# Engineering a nanobody against ribosome-binding factor A

Target, bacterial ribosome-binding factor A: MTNPRLSKIKHSQRESLLLHTIAPLFMQIMQDEPQLAGFTITRAELSPKKNSCVIFFHTLGGIKEFEDKRKILVLYKPSLRQALSKSIHGRYTPELRFAYDAQLDKQRRIDDLIDKLKEEGKL

Starting nanobody: QVQLAESGGGLVQPGGSLRLSCSASGGIGGAIRMGWYRQAPGKQRELVASIPSKFRGFTNYADSVKGRFTISRDNVEKRVYLEMNNLKPEDTAVYYCNARDLIGRYWGQGTQVTVSS

Folding the sequences together gives this model.
């Protein structure tokens, strides 16, 4: 049984490595694919078994833009996985999945509500 | 490994036409752009035309070939073509197929195009 604290630190370091490797690669894709220009990678989540990684995006047009353009994004999954495989140390490259970062939207809506309540004097 | 093979080069008179073809093998699925470069004796290799591999996007052409050359691709057979019309002696060069993925570039061995009377 591994040290739980050390295991959590290693998991987080792996997620950070994946994010920092993939983000520049995605920026190269956006140079050749203007339809994705509104997309921003916000975070990466590695599964507990480290066999899959969810890359989270935010878009200027929100979840609707993400879903409308998901089919274009998916076309680049093999390109990203190939480049990631060549860039990271170690033998295993996780399966990539793409998701919308709804947590960022939720926090923004809460912030907007608080600002509105302050303007109306209810806080 | 990615391997690129060019064909269709040859000798043609000024004003003539040629069609170059490039076939790709060995894991080209990661490529995001393909194209054609050329190198004349004593000159640097220069872009002729490039086309996105995955989706519709901008084709790029060197100014010297705009209106005369057309790049196209066949996604099913993973081929890239260069249709060259109204050829001039200045177009004489070795033409190289190129593919770019997110890590690097890959080149074919080249095909000679000679435009002469």

The target site comprised two helical stretches, Leu25 to Asp32 and Leu75 to Lys86, and the loop Glu33 to Gln35. Nanobody numbering is sequential along the chain. All structures and changes in binding were computed, and none was measured. Each step mutated the current lead, initially the starting nanobody, and was compared with it.

## Step 1

In CDR1, glycine 29 was changed to methionine and isoleucine 32 to tyrosine. Gly29 had grazed the target's Pro78 and Ser79, while Ile32 rested against its Tyr76. Predicted binding was greatly reduced, and no reliable complex emerged. Either larger side chain may have crowded the helix.

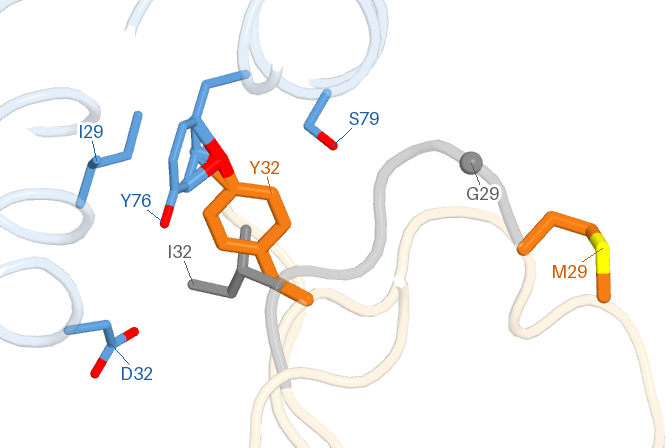
Glycine 29 to methionine and isoleucine 32 to tyrosine near target Tyr76 and Ser79, with old side chains gray, new ones orange and target residues blue. Dashes in these pictures mark polar contacts in a single prediction; the text goes by what most predictions agree on, which may be fewer bonds.

## Step 2

Phenylalanine 55 (CDR2) was mutated to tyrosine and leucine 102 (CDR3) to valine. Phe55 had contacted the target's Gln35, Ile72 and Leu75. Leu102 had nestled among target Leu25, Gln28, Ile29, Ser79, Leu80 and Ala83, its backbone hydrogen-bonded to Gln28. The variant was predicted to bind far worse, with its position uncertain. Valine may have underfilled this largely hydrophobic pocket, although Tyr55 could also have contributed.

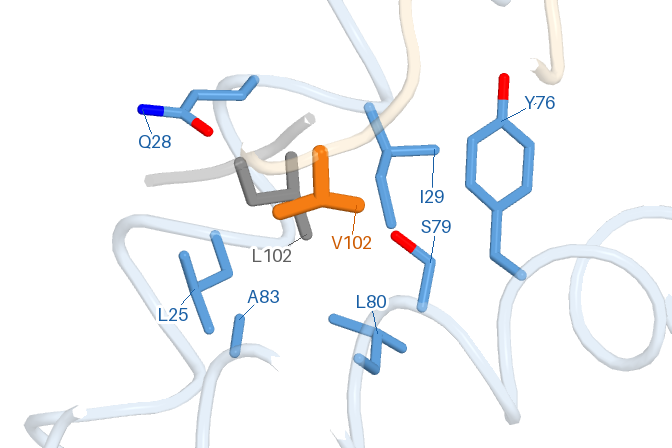
Leucine 102 to valine among target Leu25, Ile29, Leu80 and Ala83.

## Step 3

Leucine 102 became tyrosine, and tyrosine 106, a CDR3 residue brushing the target's Gln82 and Lys86, became arginine. Predicted affinity fell sharply, leaving no trustworthy arrangement. The ring may have overfilled the leucine pocket, or the arginine may have repelled Lys86.

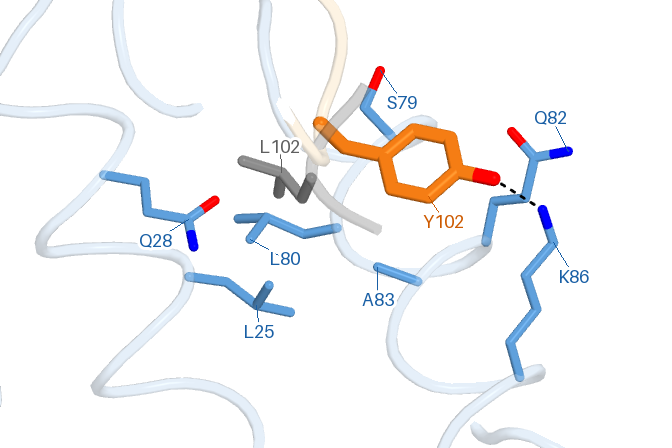
Leucine 102 to tyrosine near target Leu25, Leu80 and Ala83.

## Step 4

Phenylalanine 55 alone was changed to serine, removing the ring beside the target's Gln35, Ile72 and Leu75. Predicted binding improved, and this variant became the current lead. Ser55 hydrogen-bonded to target Glu33, suggesting that a small hydroxyl side chain suited the polar loop better than an aromatic ring.

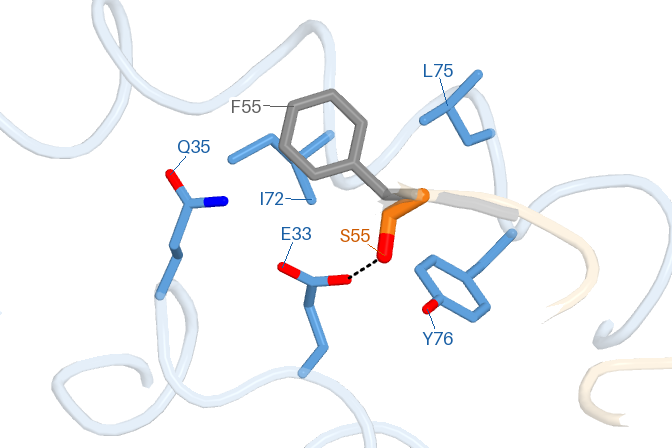
Phenylalanine 55 to serine with target Glu33, Gln35, Ile72 and Leu75.

## Step 5

Lysine 54 (CDR2), lying against the target's Leu75 and Tyr76, was mutated to arginine, and the pocket residue leucine 102 to phenylalanine. The pair was expected to reduce affinity greatly and could not be placed reliably. Both mutations preserved charge, so shape was a plausible cause.

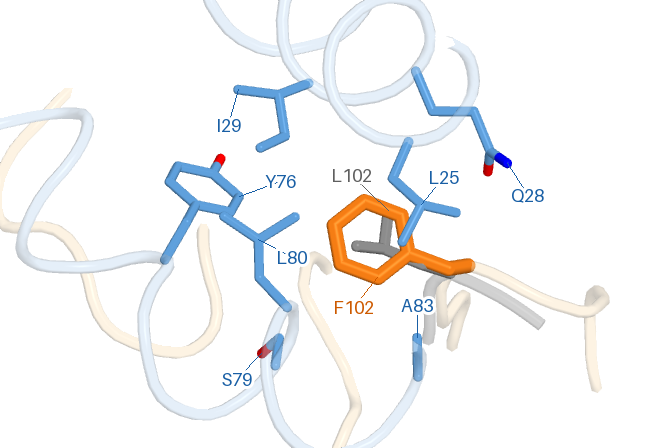
Leucine 102 to phenylalanine among target Leu25, Ile29 and Leu80.

## Step 6

Glycine 30 (CDR1) was changed to lysine and aspartate 101 (CDR3) to arginine. The Gly30 backbone had hydrogen-bonded to the target's Ser79 and Gln82, and Asp101 also to Gln82. Predicted binding was much poorer, with no dependable structure. Added bulk may have disrupted those bonds, and positive charge near target Lys86 may have been unfavorable.

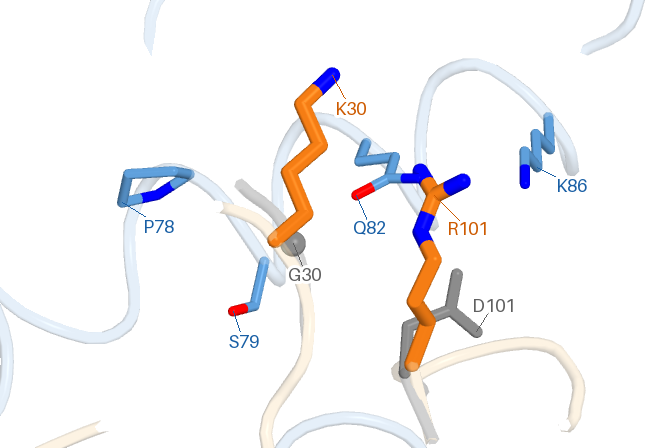
Glycine 30 to lysine and aspartate 101 to arginine, overlaid on the earlier pose, near target Ser79, Gln82 and Lys86.

## Step 7

Glycine 30 became phenylalanine and serine 55 became proline. The old residues had hydrogen-bonded to the target's Ser79 and Gln82, and to its Glu33, respectively. Predicted affinity dropped steeply, and the binding mode was unresolved. Proline lacks serine's hydroxyl, and the ring may have held CDR1 away from the helix.

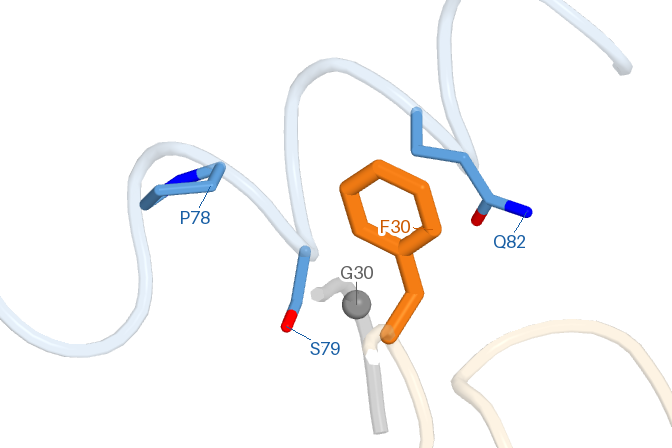
Glycine 30 to phenylalanine beside target Pro78, Ser79 and Gln82.

## Step 8

Glycine 30, with its two backbone bonds, was mutated to asparagine, and alanine 31, which grazed the target's Ser79, to serine. This variant was predicted to bind worse. Asn30 kept the bond to Ser79 but merely leaned against Gln82, while Ser31 still grazed Ser79. The lost bond perhaps outweighed a new contact between nanobody Phe58 and target Pro34.

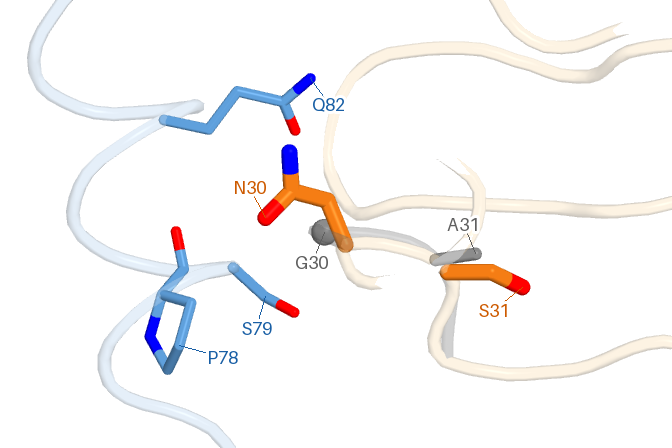
Glycine 30 to asparagine and alanine 31 to serine near target Ser79 and Gln82.

## Step 9

Lysine 54 was changed to arginine and arginine 100 (CDR3) to asparagine. Lys54 had lain against the target's Leu75 and Tyr76, and Arg100 had formed a salt bridge with its Asp32. Predicted binding was severely reduced, without a credible complex. Lost charge at 100 or a broader side chain at 54 could have been responsible.

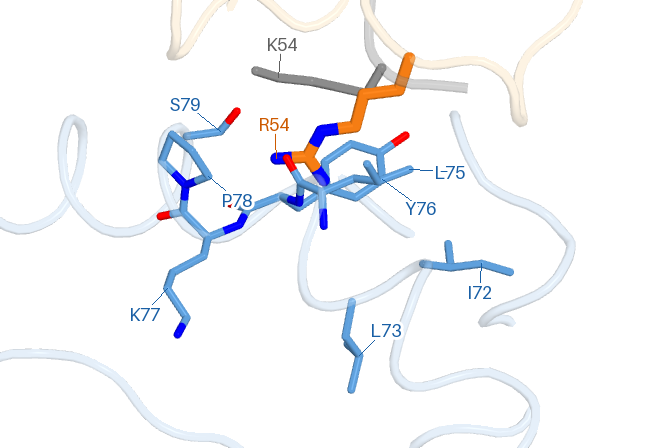
Lysine 54 to arginine, overlaid on the earlier pose, near target Leu75 and Tyr76.

## Step 10

Isoleucine 32, against the target's Tyr76, became leucine, and serine 55, bonded to its Glu33, became aspartate. The design was predicted to bind far worse and had no well-defined position. Aspartate probably repelled Glu33, though leucine's different branching may also have mattered.

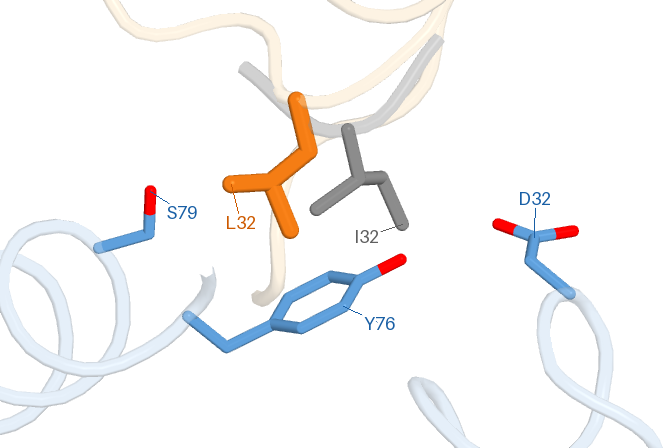
Isoleucine 32 to leucine near target Asp32, Tyr76 and Ser79.

## Step 11

Glycine 27 (CDR1), which skimmed the target's Gln82, was mutated to serine, and arginine 100, paired with its Asp32, also to serine. Predicted affinity fell heavily, and placement was unreliable. As in step 9, position 100 had lost both reach and charge, a plausible but unisolated cause.

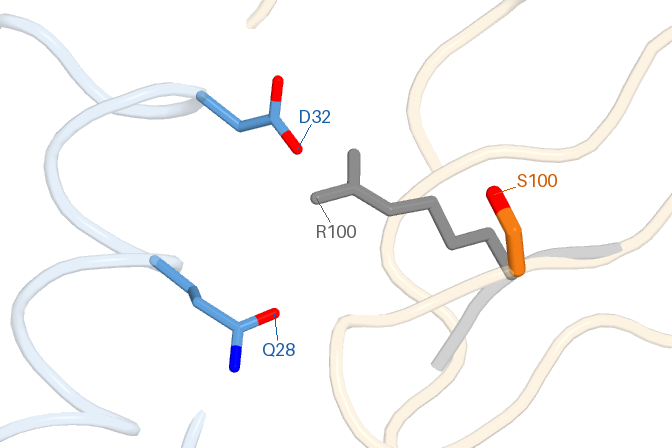
Arginine 100 to serine, overlaid on the earlier pose, opposite target Gln28 and Asp32.

## Step 12

Isoleucine 103 (CDR3) was changed to alanine and tyrosine 106 to glutamine. Ile103 had covered the target's Ala83 and Lys86, whereas Tyr106 only brushed Lys86. A large reduction in binding was predicted, with no convincing complex. Alanine probably buried too little nonpolar surface, although Gln106 may have contributed.

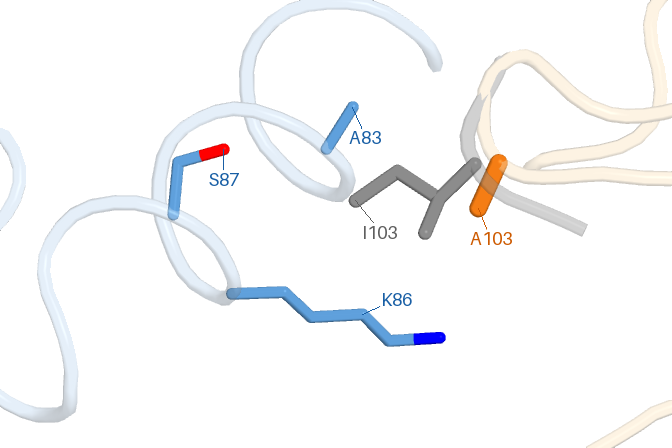
Isoleucine 103 to alanine beside target Ala83, Lys86 and Ser87.

## Step 13

Alanine 31, lightly touching the target's Ser79, became leucine, and phenylalanine 58 (CDR2), which had no steady contact, became tyrosine. Predicted affinity rose, and both mutations joined Ser55 in the current lead. Leu31 still only grazed Ser79, but the Tyr58 backbone hydrogen-bonded to that of target Asp32. Nanobody Ile103 gained contact with target Gln82, while Leu102 lost its bond to Gln28. The interface had apparently shifted, and neither mutation could be credited alone.

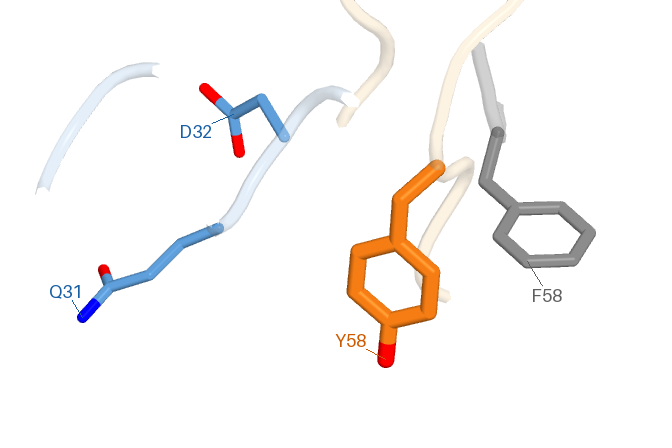
Phenylalanine 58 to tyrosine near target Gln31 and Asp32.

## Step 14

Arginine 100 was mutated to lysine. It had been hydrogen-bonded to the target's Gln28 and salt-bridged to its Asp32. Predicted binding was essentially unchanged, and arginine was retained. Lys100 made only faint contact with either residue, suggesting that a long, positive side chain mattered more than exact bonding geometry.

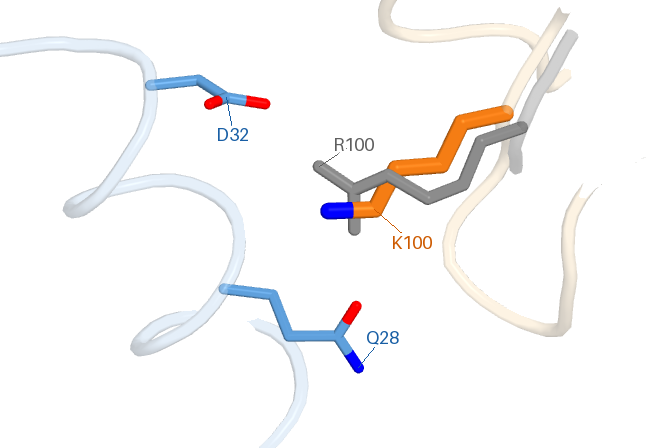
Arginine 100 to lysine opposite target Gln28 and Asp32.

## Step 15

Isoleucine 32, beside the target's Tyr76, was changed to threonine, and leucine 102, in the hydrophobic pocket, to tyrosine. Predicted binding was far weaker, and the orientation was uncertain. Both mutations introduced hydroxyls at nonpolar contacts, and the ring may again have been too large.

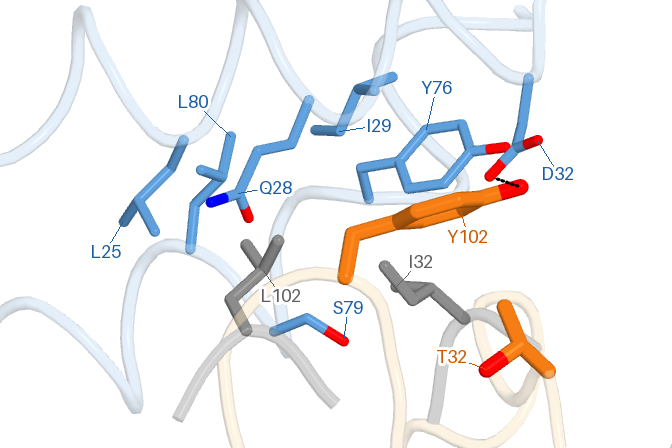
Isoleucine 32 to threonine and leucine 102 to tyrosine near target Leu25, Ile29, Tyr76 and Leu80.

## Step 16

Isoleucine 32, against the target's Tyr76, became valine, and proline 52 (CDR2), which grazed its Asp32, became asparagine. The pair was expected to enhance affinity and was carried forward. Val32 kept the Tyr76 contact, while Asn52 hydrogen-bonded to Tyr76 and the Asp32 backbone. Nanobody Tyr58 gained bonds to target Glu33 and Gln35. This polar network probably helped, though the two mutations were not tested separately.

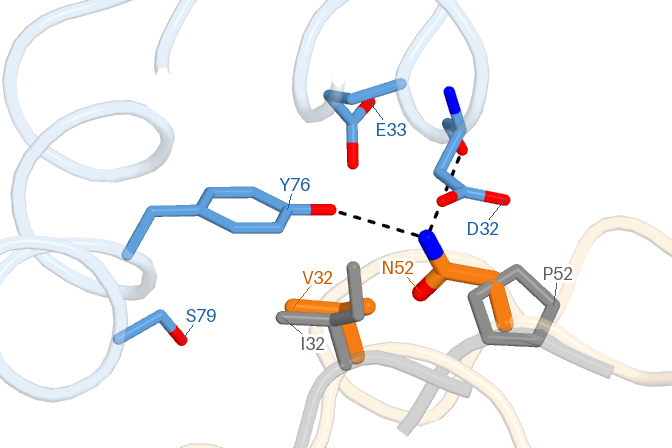
Isoleucine 32 to valine and proline 52 to asparagine with target Asp32, Glu33 and Tyr76.

## The resulting design

The best design carried Leu31, Val32, Asn52, Ser55 and Tyr58. It was predicted to bind far better than the starting nanobody, with a confidently modelled interface.

Final sequence: QVQLAESGGGLVQPGGSLRLSCSASGGIGGLVRMGWYRQAPGKQRELVASINSKSRGYTNYADSVKGRFTISRDNVEKRVYLEMNNLKPEDTAVYYCNARDLIGRYWGQGTQVTVSS

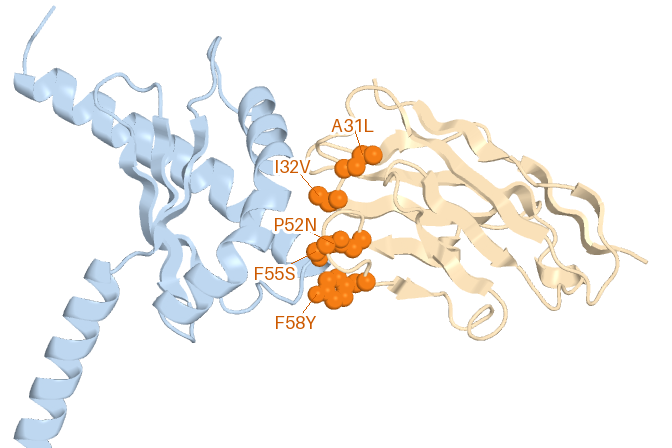
The final complex, with the target pale blue, the nanobody pale orange and side chains that differ from the start as orange spheres.

## What the target wants

The predictions favored a hydrophobic CDR3 anchor: nanobody Leu102 among target Leu25, Ile29 and Leu80, and Ile103 over target Ala83 and Lys86. Along the same helix, they favored nanobody Gly30 bonded through its backbone to target Ser79, a compact beta-branched hydrophobic residue at 32 against target Tyr76, and nanobody Lys54 against target Leu75 and Tyr76.

Opposite the target's Asp32, the favored designs kept positive charge, from Arg33 and from arginine or lysine at 100. From target Asp32 to Gln35, neutral hydrogen-bonding partners fared well: nanobody Asn52, Ser55 and Tyr58.

The predictions argued against side chains at 30, aromatic rings or valine at 102, alanine at 103, short neutral residues at 100, arginine at 54, and aspartate or proline at 55. These cautions all came from paired mutations, so each remained an inference.